# Mutating a nanobody against aspartate 1-decarboxylase

Target, aspartate 1-decarboxylase: MLRTMLKSKIHRATVTCADLHYVGSVTIDADLMDAADLLEGEQVTIVDIDNGARLVTYAITGERGSGVIGINGAAAHLVHPGDLVILIAYATMDDARARTYQPRIVFVDAYNKPIDMGHDPAFVPENAGELLDPRLGVG

Starting nanobody binder (numbered sequentially, not by an antibody scheme): QVQLQESGGGLVQAGGSLRLSCAASGSNLGNQLMGWYRQAPGKQREFVAISVGRRIEYAGSVKGRFTISRDNAKNTVYLQMNSLEPEDTAVYYCNVEYGYKLYWGQGTQVTVSA

Backbone model:
């Protein structure tokens, strides 16, 4: 049995630019690609925190250290500069691997530089804004 | 392609104010990321402020004292610096992201005397 599992995500990154003139894709700072184990051409799901849009595209490597998160093509109608996004990659693996697999979770500062990396999909670092760990529950 | 020119630097006494300007030419910058960085002698270039879309962020050391703003009609970004301290002495650079590339200005010197 195969399971599609969270492989990695970049949490609450800031969209830095958007352009309708480029081929549909998302351009991602190479430092973030490395941190999130993303390859050029890999499928990426984008969730826009500011408006709720969700779309699927592929990654293109951007200038290392630039902080770039560039929304290319028609997606620029939905995801705008200044929006906060979650960039999500999934992987399909067999059931045995899925039971021990640990995803890569990347948190970034306001300039899209990695500030924390974890393997717990529900973990919320101290400076992650208003996010809540769903396992803490209510009282 | 995109050329940036900073101005408005100079010598000011501690507690004083300066307003930096960064005029862009060669492209309409719109809502793209524009920012200010600074570099003191012997230090790495450090972040000061960014503006992208409706989002504005500041370095902790300048929050409450500095204000970034933009005038899209003039294709210009500003940095209003109040309550200046000697530790703010640096060359200030503006930058923009356009397309896939980060462009930098040539810098303007700000010197804050005790």
């Amino acid at each position: 049995m195969l399971r599609t599992m969270l492989k990695s995500k970049i949490h609450r990154a800031t969209v830095t630019c958007a352009d309708l003139h480029y081929v549909g894709s998302v351009t991602i700072d190479a430092d973030l690609m490395d941190a999130a184990d993303l390859l050029e051409g890999e499928q990426v799901t984008i969730v826009d925190i500011d408006n709720g849009a969700r779309l699927v595209t592929y990654a293109i490597t951007g200038e290392r250290g630039s902080g770039v998160i560039g929304i290319n093509g028609a997606a620029a109608h939905l995801v705008h500069p200044g929006d906060l996004v979650i960039l999500i990659a999934y992987a399909t693996m067999d059931d045995a691997r899925a039971r021990t697999y640990q995803p890569r979770i990347v948190f970034v500062d306001a300039y899209n530089k990695p500030i924390d990396m974890g393997h717990d999909p529900a973990f919320v670092p101290e400076n992650a804004g208003e996010l809540l760990d769903p396992r803490l529950g209510v009282g | 392609q995109v050329q940036l020119q900073e101005s408005g630097g100079g010598l000011v006494q501690a507690g004083g104010s300066l307003r930096l300007s960064c005029a862009a030419s060669g492209s309409n910058l719109g809502n793209q990321l524009m920012g200010w960085y600074r570099q003191a002698p012997g230090k790495q270039r450090e972040f000061v402020a960014i503006s992208v879309g409706r989002r504005i962020e500041y370095a902790g050391s300048v929050k409450g004292r500095f204000t970034i703003s933009r005038d899209n009609a003039k294709n210009t970004v500003y940095l209003q610096m109040n309550s200046l301290e000697p530790e703010d002495t640096a060359v200030y650079y503006c930058n923009v992201e356009y397309g896939y590339k980060l462009y930098w200005g040539q810098g303007t010197q700000v010197t804050v005397s005790a």

Every structure and binding effect described here was predicted by computation, not measured.

## Mutant 1

What p.Leu33Thr/p.Arg54Lys did, basically, was reduce predicted binding relative to the starting design, the first reference. Binder Leu33 in CDR1 had rested against target Thr16, their backbones hydrogen-bonded, while Arg54 in CDR2 only grazed target Asp83. The mutant could not be placed reliably. Smaller, polar threonine may have covered Thr16 less well.

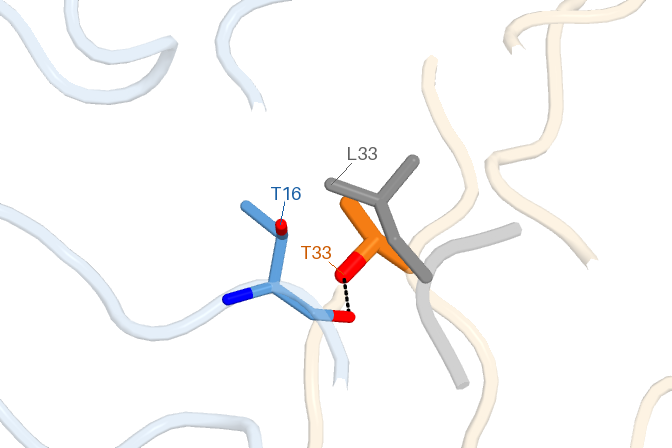
The p.Leu33Thr site by target Thr16, with the old side chain gray, the new one orange and the target blue. In every panel, a dashed line is a polar contact in that particular model; the discussion ignores those that don't recur across predictions.

## Mutant 2

Once p.Arg55Ile/p.Glu97Gln was in the sequence, predicted affinity was much lower. Binder Arg55 in CDR2 had lain across target Gly82 and Leu84, and Glu97 in CDR3 had hydrogen-bonded to target Thr16 and touched Val68. Both charges were removed, and with no dependable binding mode, their contributions could not be separated.

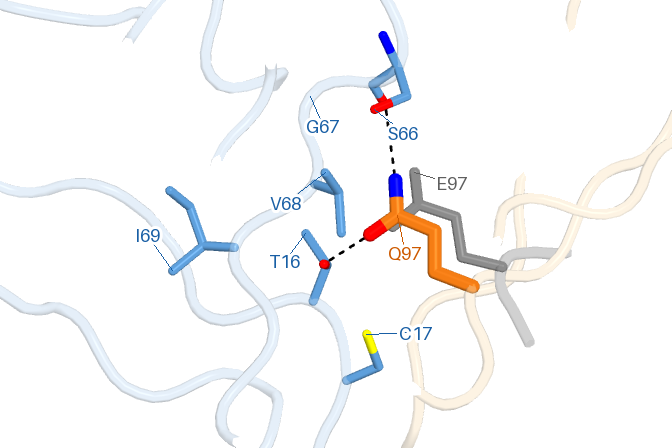
The p.Glu97Gln site with target Thr16, Cys17 and Ser66 to Ile69.

## Mutant 3

Entry p.Arg55Thr/p.Ala59Leu — predicted effect: strongly unfavorable for binding. The model settled on no clear arrangement. Binder Ala59 in CDR2 had made no lasting target contact, so suspicion fell on position 55, where threonine lacked arginine's reach over target Gly82 and Leu84.

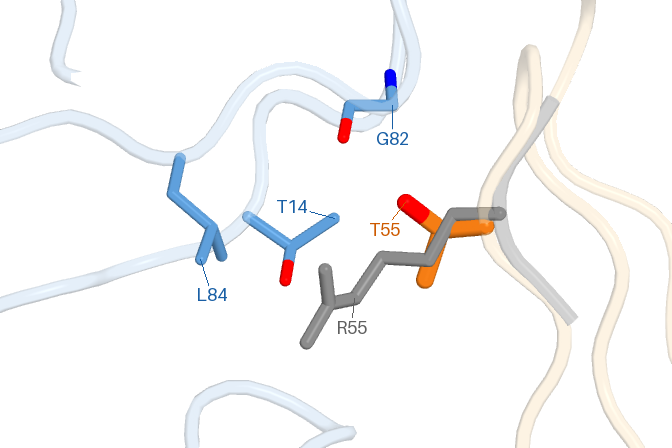
The p.Arg55Thr variant laid onto the reference pose, with target Thr14, Gly82 and Leu84.

## Mutant 4

What p.Gly53Tyr/p.Tyr58Phe did was weaken modelled binding. In the binder's CDR2, Gly53 had brushed target Pro81 and Tyr58 had no regular partner. The mutant's placement was uncertain. Glycine permits backbone shapes that other residues resist, so replacing it may have strained the loop.

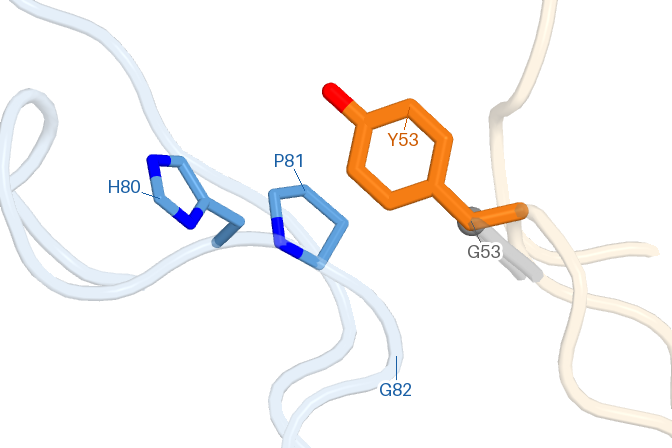
The p.Gly53Tyr site with target His80, Pro81 and Gly82.

## Mutant 5

With p.Gly30Lys/p.Gly99Asp in the sequence, predicted affinity was higher, and this mutant became the reference. In CDR3, binder Gly99 had only skimmed target Tyr22, whereas aspartate hydrogen-bonded to it. Position 30 in CDR1 stayed off the target. The new bond was a plausible, unisolated source of the gain, which came although binder Gln32 left target Cys17 and Leu33 lost its backbone bond to target Thr16.

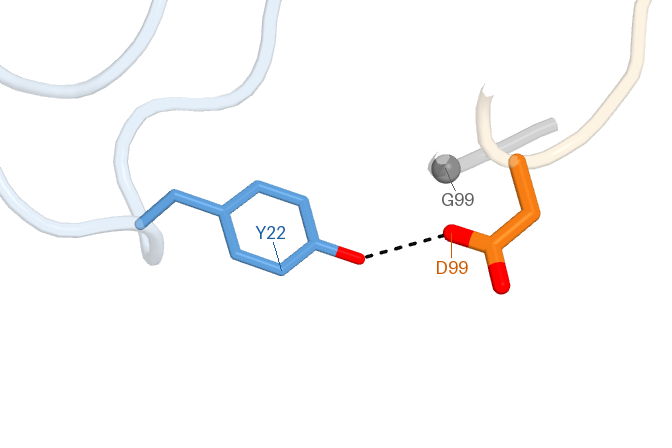
The p.Gly99Asp site with target Tyr22.

## Mutant 6

Entry p.Leu33Ile/p.Asp99Trp — predicted effect: very unfavorable for binding. No trustworthy complex emerged. Bulky tryptophan could not offer the carboxylate with which binder Asp99 had bonded to target Tyr22. Isoleucine, branched near the backbone like the earlier threonine, may also have fitted target Thr16 less well than Leu33.

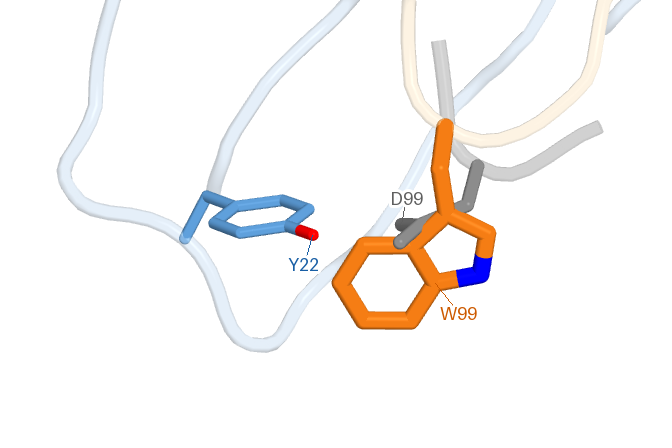
The p.Asp99Trp variant laid onto the reference pose, with target Tyr22.

## Mutant 7

What p.Arg55Phe/p.Tyr100Phe did, basically, was cut predicted binding sharply, leaving the docking unresolved. Binder Tyr100 in CDR3 had nestled among target Cys17, Tyr22, Thr27, Val68, Gly70 and Asn72, hydrogen-bonding to Asn72. Phenylalanine kept the ring but lacked the hydroxyl. At position 55, it replaced a flexible, charged chain over target Gly82 and Leu84. Either change could have been costly.

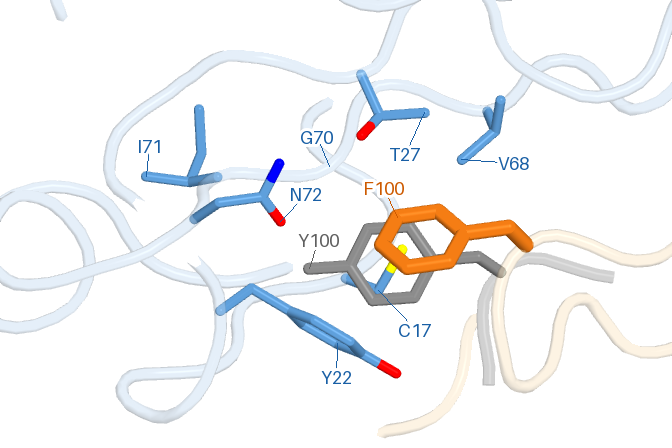
The p.Tyr100Phe variant laid onto the reference pose, with target residues including Tyr22, Thr27 and Asn72.

## Mutant 8

Once p.Arg54Lys/p.Arg55Glu was in place, expected affinity was far lower, and no convincing pose remained. Lysine preserved the charge at binder position 54, on the fringe by target Asp83. Glutamate reversed it at position 55, in a neighborhood that included acidic target Asp50, so repulsion was a reasonable inference.

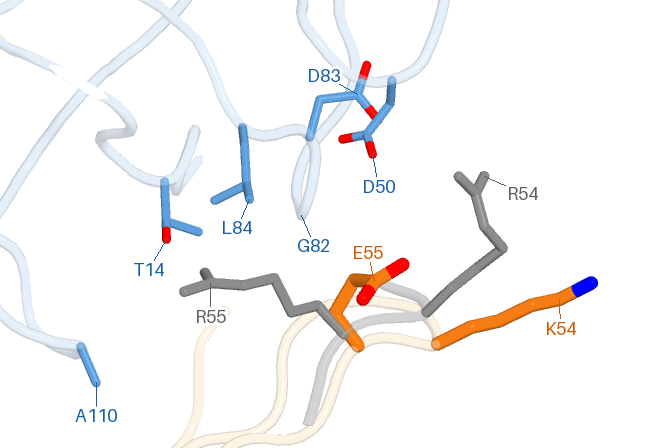
The p.Arg54Lys/p.Arg55Glu variant laid onto the reference pose, with target residues including Asp50, Gly82, Asp83 and Leu84.

## Mutant 9

Entry p.Glu97Met/p.Tyr98His — predicted effect: strongly favorable for binding. This became the reference. Binder Met97 gave up glutamate's hydrogen bond to target Thr16 but kept contact with Thr16 and Val68 and added Ser66. A flexible, nonpolar chain probably suited this patch, since burying a charge is costly. Neighboring position 98 engaged the target neither before nor after, though its influence was not excluded. Binder Asn95 also met target Tyr111, while Asp99 lost its bond to target Tyr22.

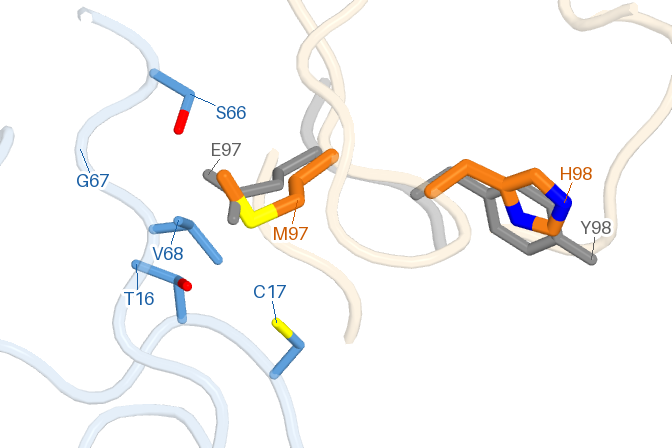
The p.Glu97Met/p.Tyr98His sites with target Thr16, Cys17, Ser66, Gly67 and Val68.

## Mutant 10

The effect of p.Gly35Phe/p.Asp99Ser was to reduce predicted binding. Binder Phe35 in CDR1 pressed against target Tyr111, which glycine had scarcely reached, and Ser99 lost aspartate's faint contact with target Tyr22. The added ring may have displaced its neighbors: binder Asn95 lost a hydrogen bond to target Tyr111, Glu57 left target Ala110, and Val52 left target Thr16.

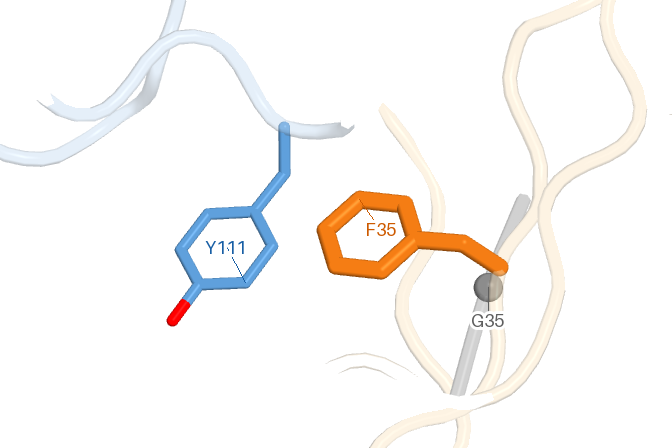
The p.Gly35Phe site with target Tyr111.

## Mutant 11

Once p.Leu29Phe/p.Gln32Ala was in the sequence, predicted affinity was higher, and the mutant was kept as the reference. Neither CDR1 position held a persistent target contact before or after, but binder Asp99 regained its hydrogen bond to target Tyr22. An indirect effect on loop shape was possible; contacts at the mutated sites did not explain the gain.

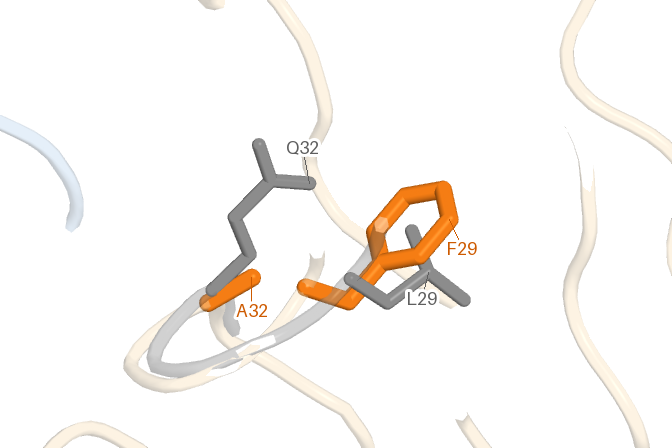
The p.Leu29Phe/p.Gln32Ala sites, with no target residue close enough to be drawn.

## Mutant 12

Entry p.Met97Phe/p.Tyr100Phe — predicted effect: highly unfavorable for binding. Binder Phe97 kept methionine's partners and added target Cys17. Phe100, however, lost tyrosine's hydrogen bonds to target Asn72 and the Asp19 backbone, along with contact with Val68 and Gly70. Binder Lys101 and Leu102 both let go of target Glu63, though Ala49 gained a backbone bond to target Tyr111. The missing hydroxyl was a likely cause, but the rigid ring at 97 could also have shifted CDR3.

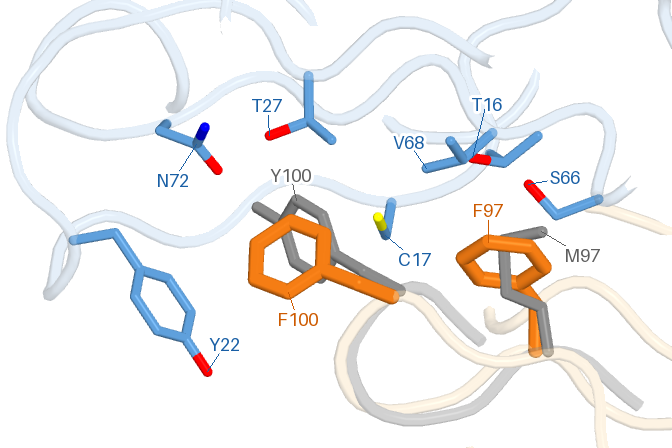
The p.Met97Phe/p.Tyr100Phe sites with target residues including Thr16, Tyr22, Val68 and Asn72.

## Mutant 13

What p.Tyr100Asn/p.Leu102Val did, basically, was lower predicted binding. Binder Asn100 hydrogen-bonded to target Thr27 and Asn72 but lost most of the ring's packing, suggesting that polar bonds alone were not enough. Val102 in CDR3 still touched target Ser66 but lacked leucine's backbone bond to Glu63. Binder Asp99 now leaned on target Tyr22 and came near the like charge of Asp19.

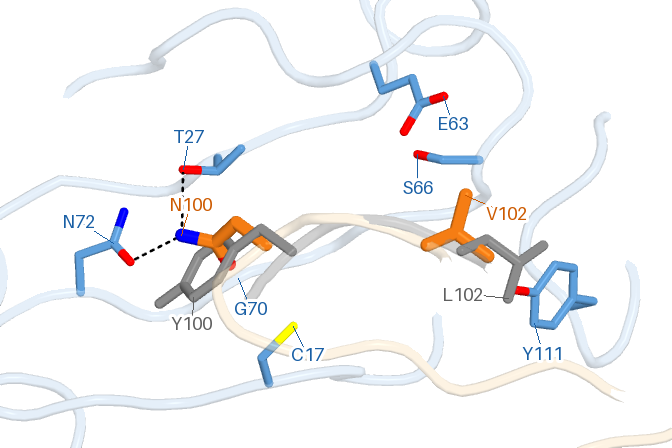
The p.Tyr100Asn/p.Leu102Val sites with target residues including Thr27, Glu63, Ser66 and Asn72.

## Mutant 14

With p.Gly53Glu/p.Leu102Val in the sequence, modelled affinity was much lower. Binder Glu53, like glycine, only grazed target Pro81, and Val102 again lacked the backbone bond to target Glu63. Binder Arg55 slipped off target Gly82, Met97 left target Ser66, and Asn95 lost its bond to target Tyr111. Such scattered losses suggested that both CDR2 and CDR3 had shifted.

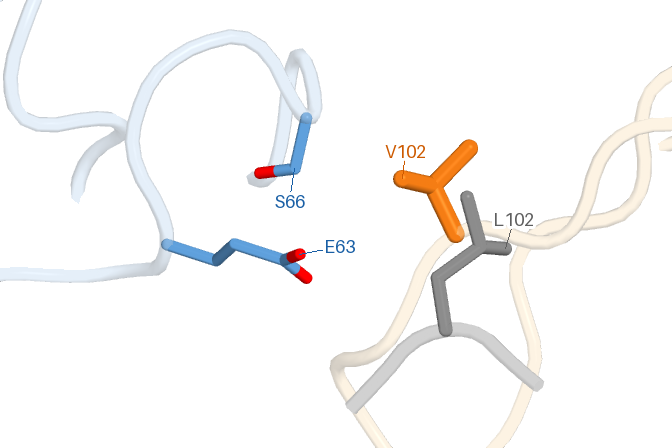
The p.Leu102Val site with target Glu63 and Ser66.

## Mutant 15

Entry p.Ile50Thr/p.Arg55Ser — predicted effect: markedly unfavorable for binding. In this reference, binder Arg55 formed a salt bridge with target Asp50, hydrogen-bonded to the Gly82 backbone and covered Leu84. Short, neutral serine merely touched Gly82. Binder Thr50 in CDR2 kept target Tyr111 but lost isoleucine's contact with Ala110, and Tyr100 parted from target Asp19. Both smaller side chains probably contributed.

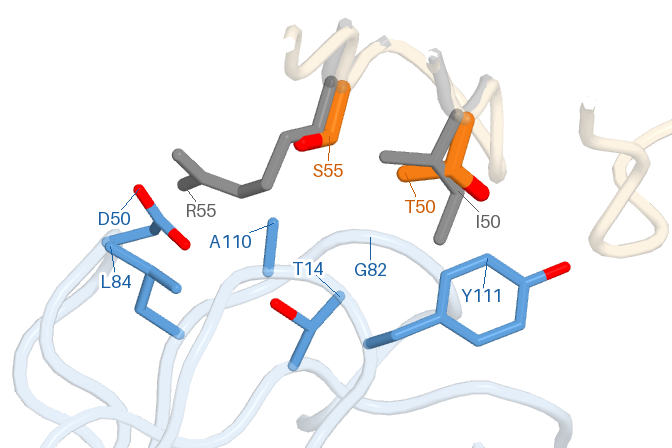
The p.Ile50Thr/p.Arg55Ser sites with target residues including Asp50, Gly82, Leu84, Ala110 and Tyr111.

## Mutant 16

What p.Ile50Val/p.Met97Thr did was greatly reduce predicted binding. Binder Val50 was nonpolar yet missed target Ala110 just as threonine had, suggesting that length mattered. Thr97 hardly reached target Thr16 and Ser66 and lost Val68. Binder Tyr100 and Leu102 lost their bonds to target Asp19 and Glu63, respectively, and a new backbone bond from binder Ala49 to target Tyr111 did not compensate.

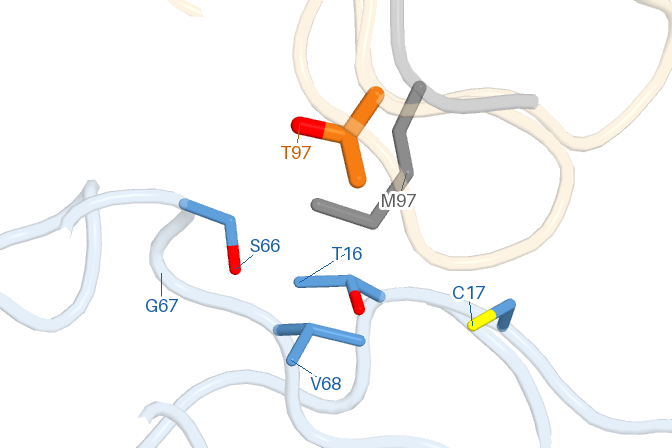
The p.Met97Thr site with target Thr16, Cys17, Ser66, Gly67 and Val68.

## The final reference

Mutant 11 was the best design overall, carrying p.Leu29Phe/p.Gly30Lys/p.Gln32Ala/p.Glu97Met/p.Tyr98His/p.Gly99Asp. It was predicted to bind far better than the start, with a confidently modelled interface.

Final nanobody: QVQLQESGGGLVQAGGSLRLSCAASGSNFKNALMGWYRQAPGKQREFVAISVGRRIEYAGSVKGRFTISRDNAKNTVYLQMNSLEPEDTAVYYCNVMHDYKLYWGQGTQVTVSA

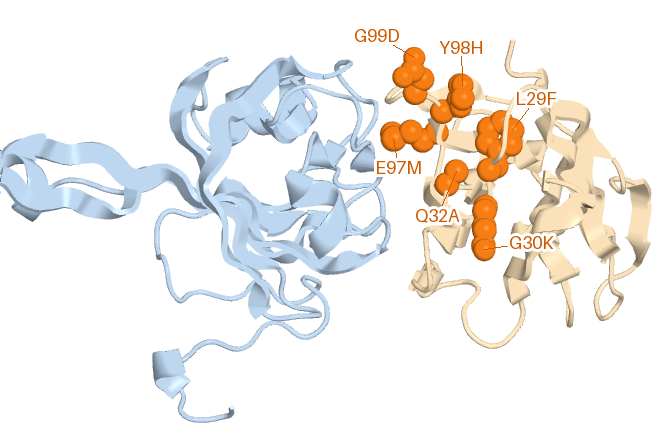
The whole final complex, with the target pale blue, the binder pale orange and side chains that differ from the start as orange spheres.

## What the target wanted from a binder

Mutations came in pairs, so individual preferences remained inferences. In the binder's CDR3, the predictions favored tyrosine at 100, with a ring to fill the site around target Tyr22 and Val68 and hydrogen bonds to Asp19 and Asn72. They favored a long, flexible, nonpolar methionine at 97 over target Thr16, Ser66 and Val68. Aspartate at 99 suited target Tyr22, while Lys101 and Leu102 held target Glu63.

In CDR2, they favored arginine at 55, long enough to span target Gly82 and Leu84 and positively charged to pair with Asp50. Every mutant that replaced it fared far worse. Binder Val52 covered target Thr16, Pro81 and Gly82. Target Ala110 and Tyr111 were best served by a largely nonpolar cradle of binder Leu33, Ile50 and framework Tyr37 and Phe47, with Glu57 alongside and Asn95 supplying a hydrogen bond.

The predictions argued against shortening binder residues 50, 55 or 97, removing the hydroxyl or ring at 100, putting β-branched residues at 33 or 102, and replacing the glycines at 35 and 53 with large side chains.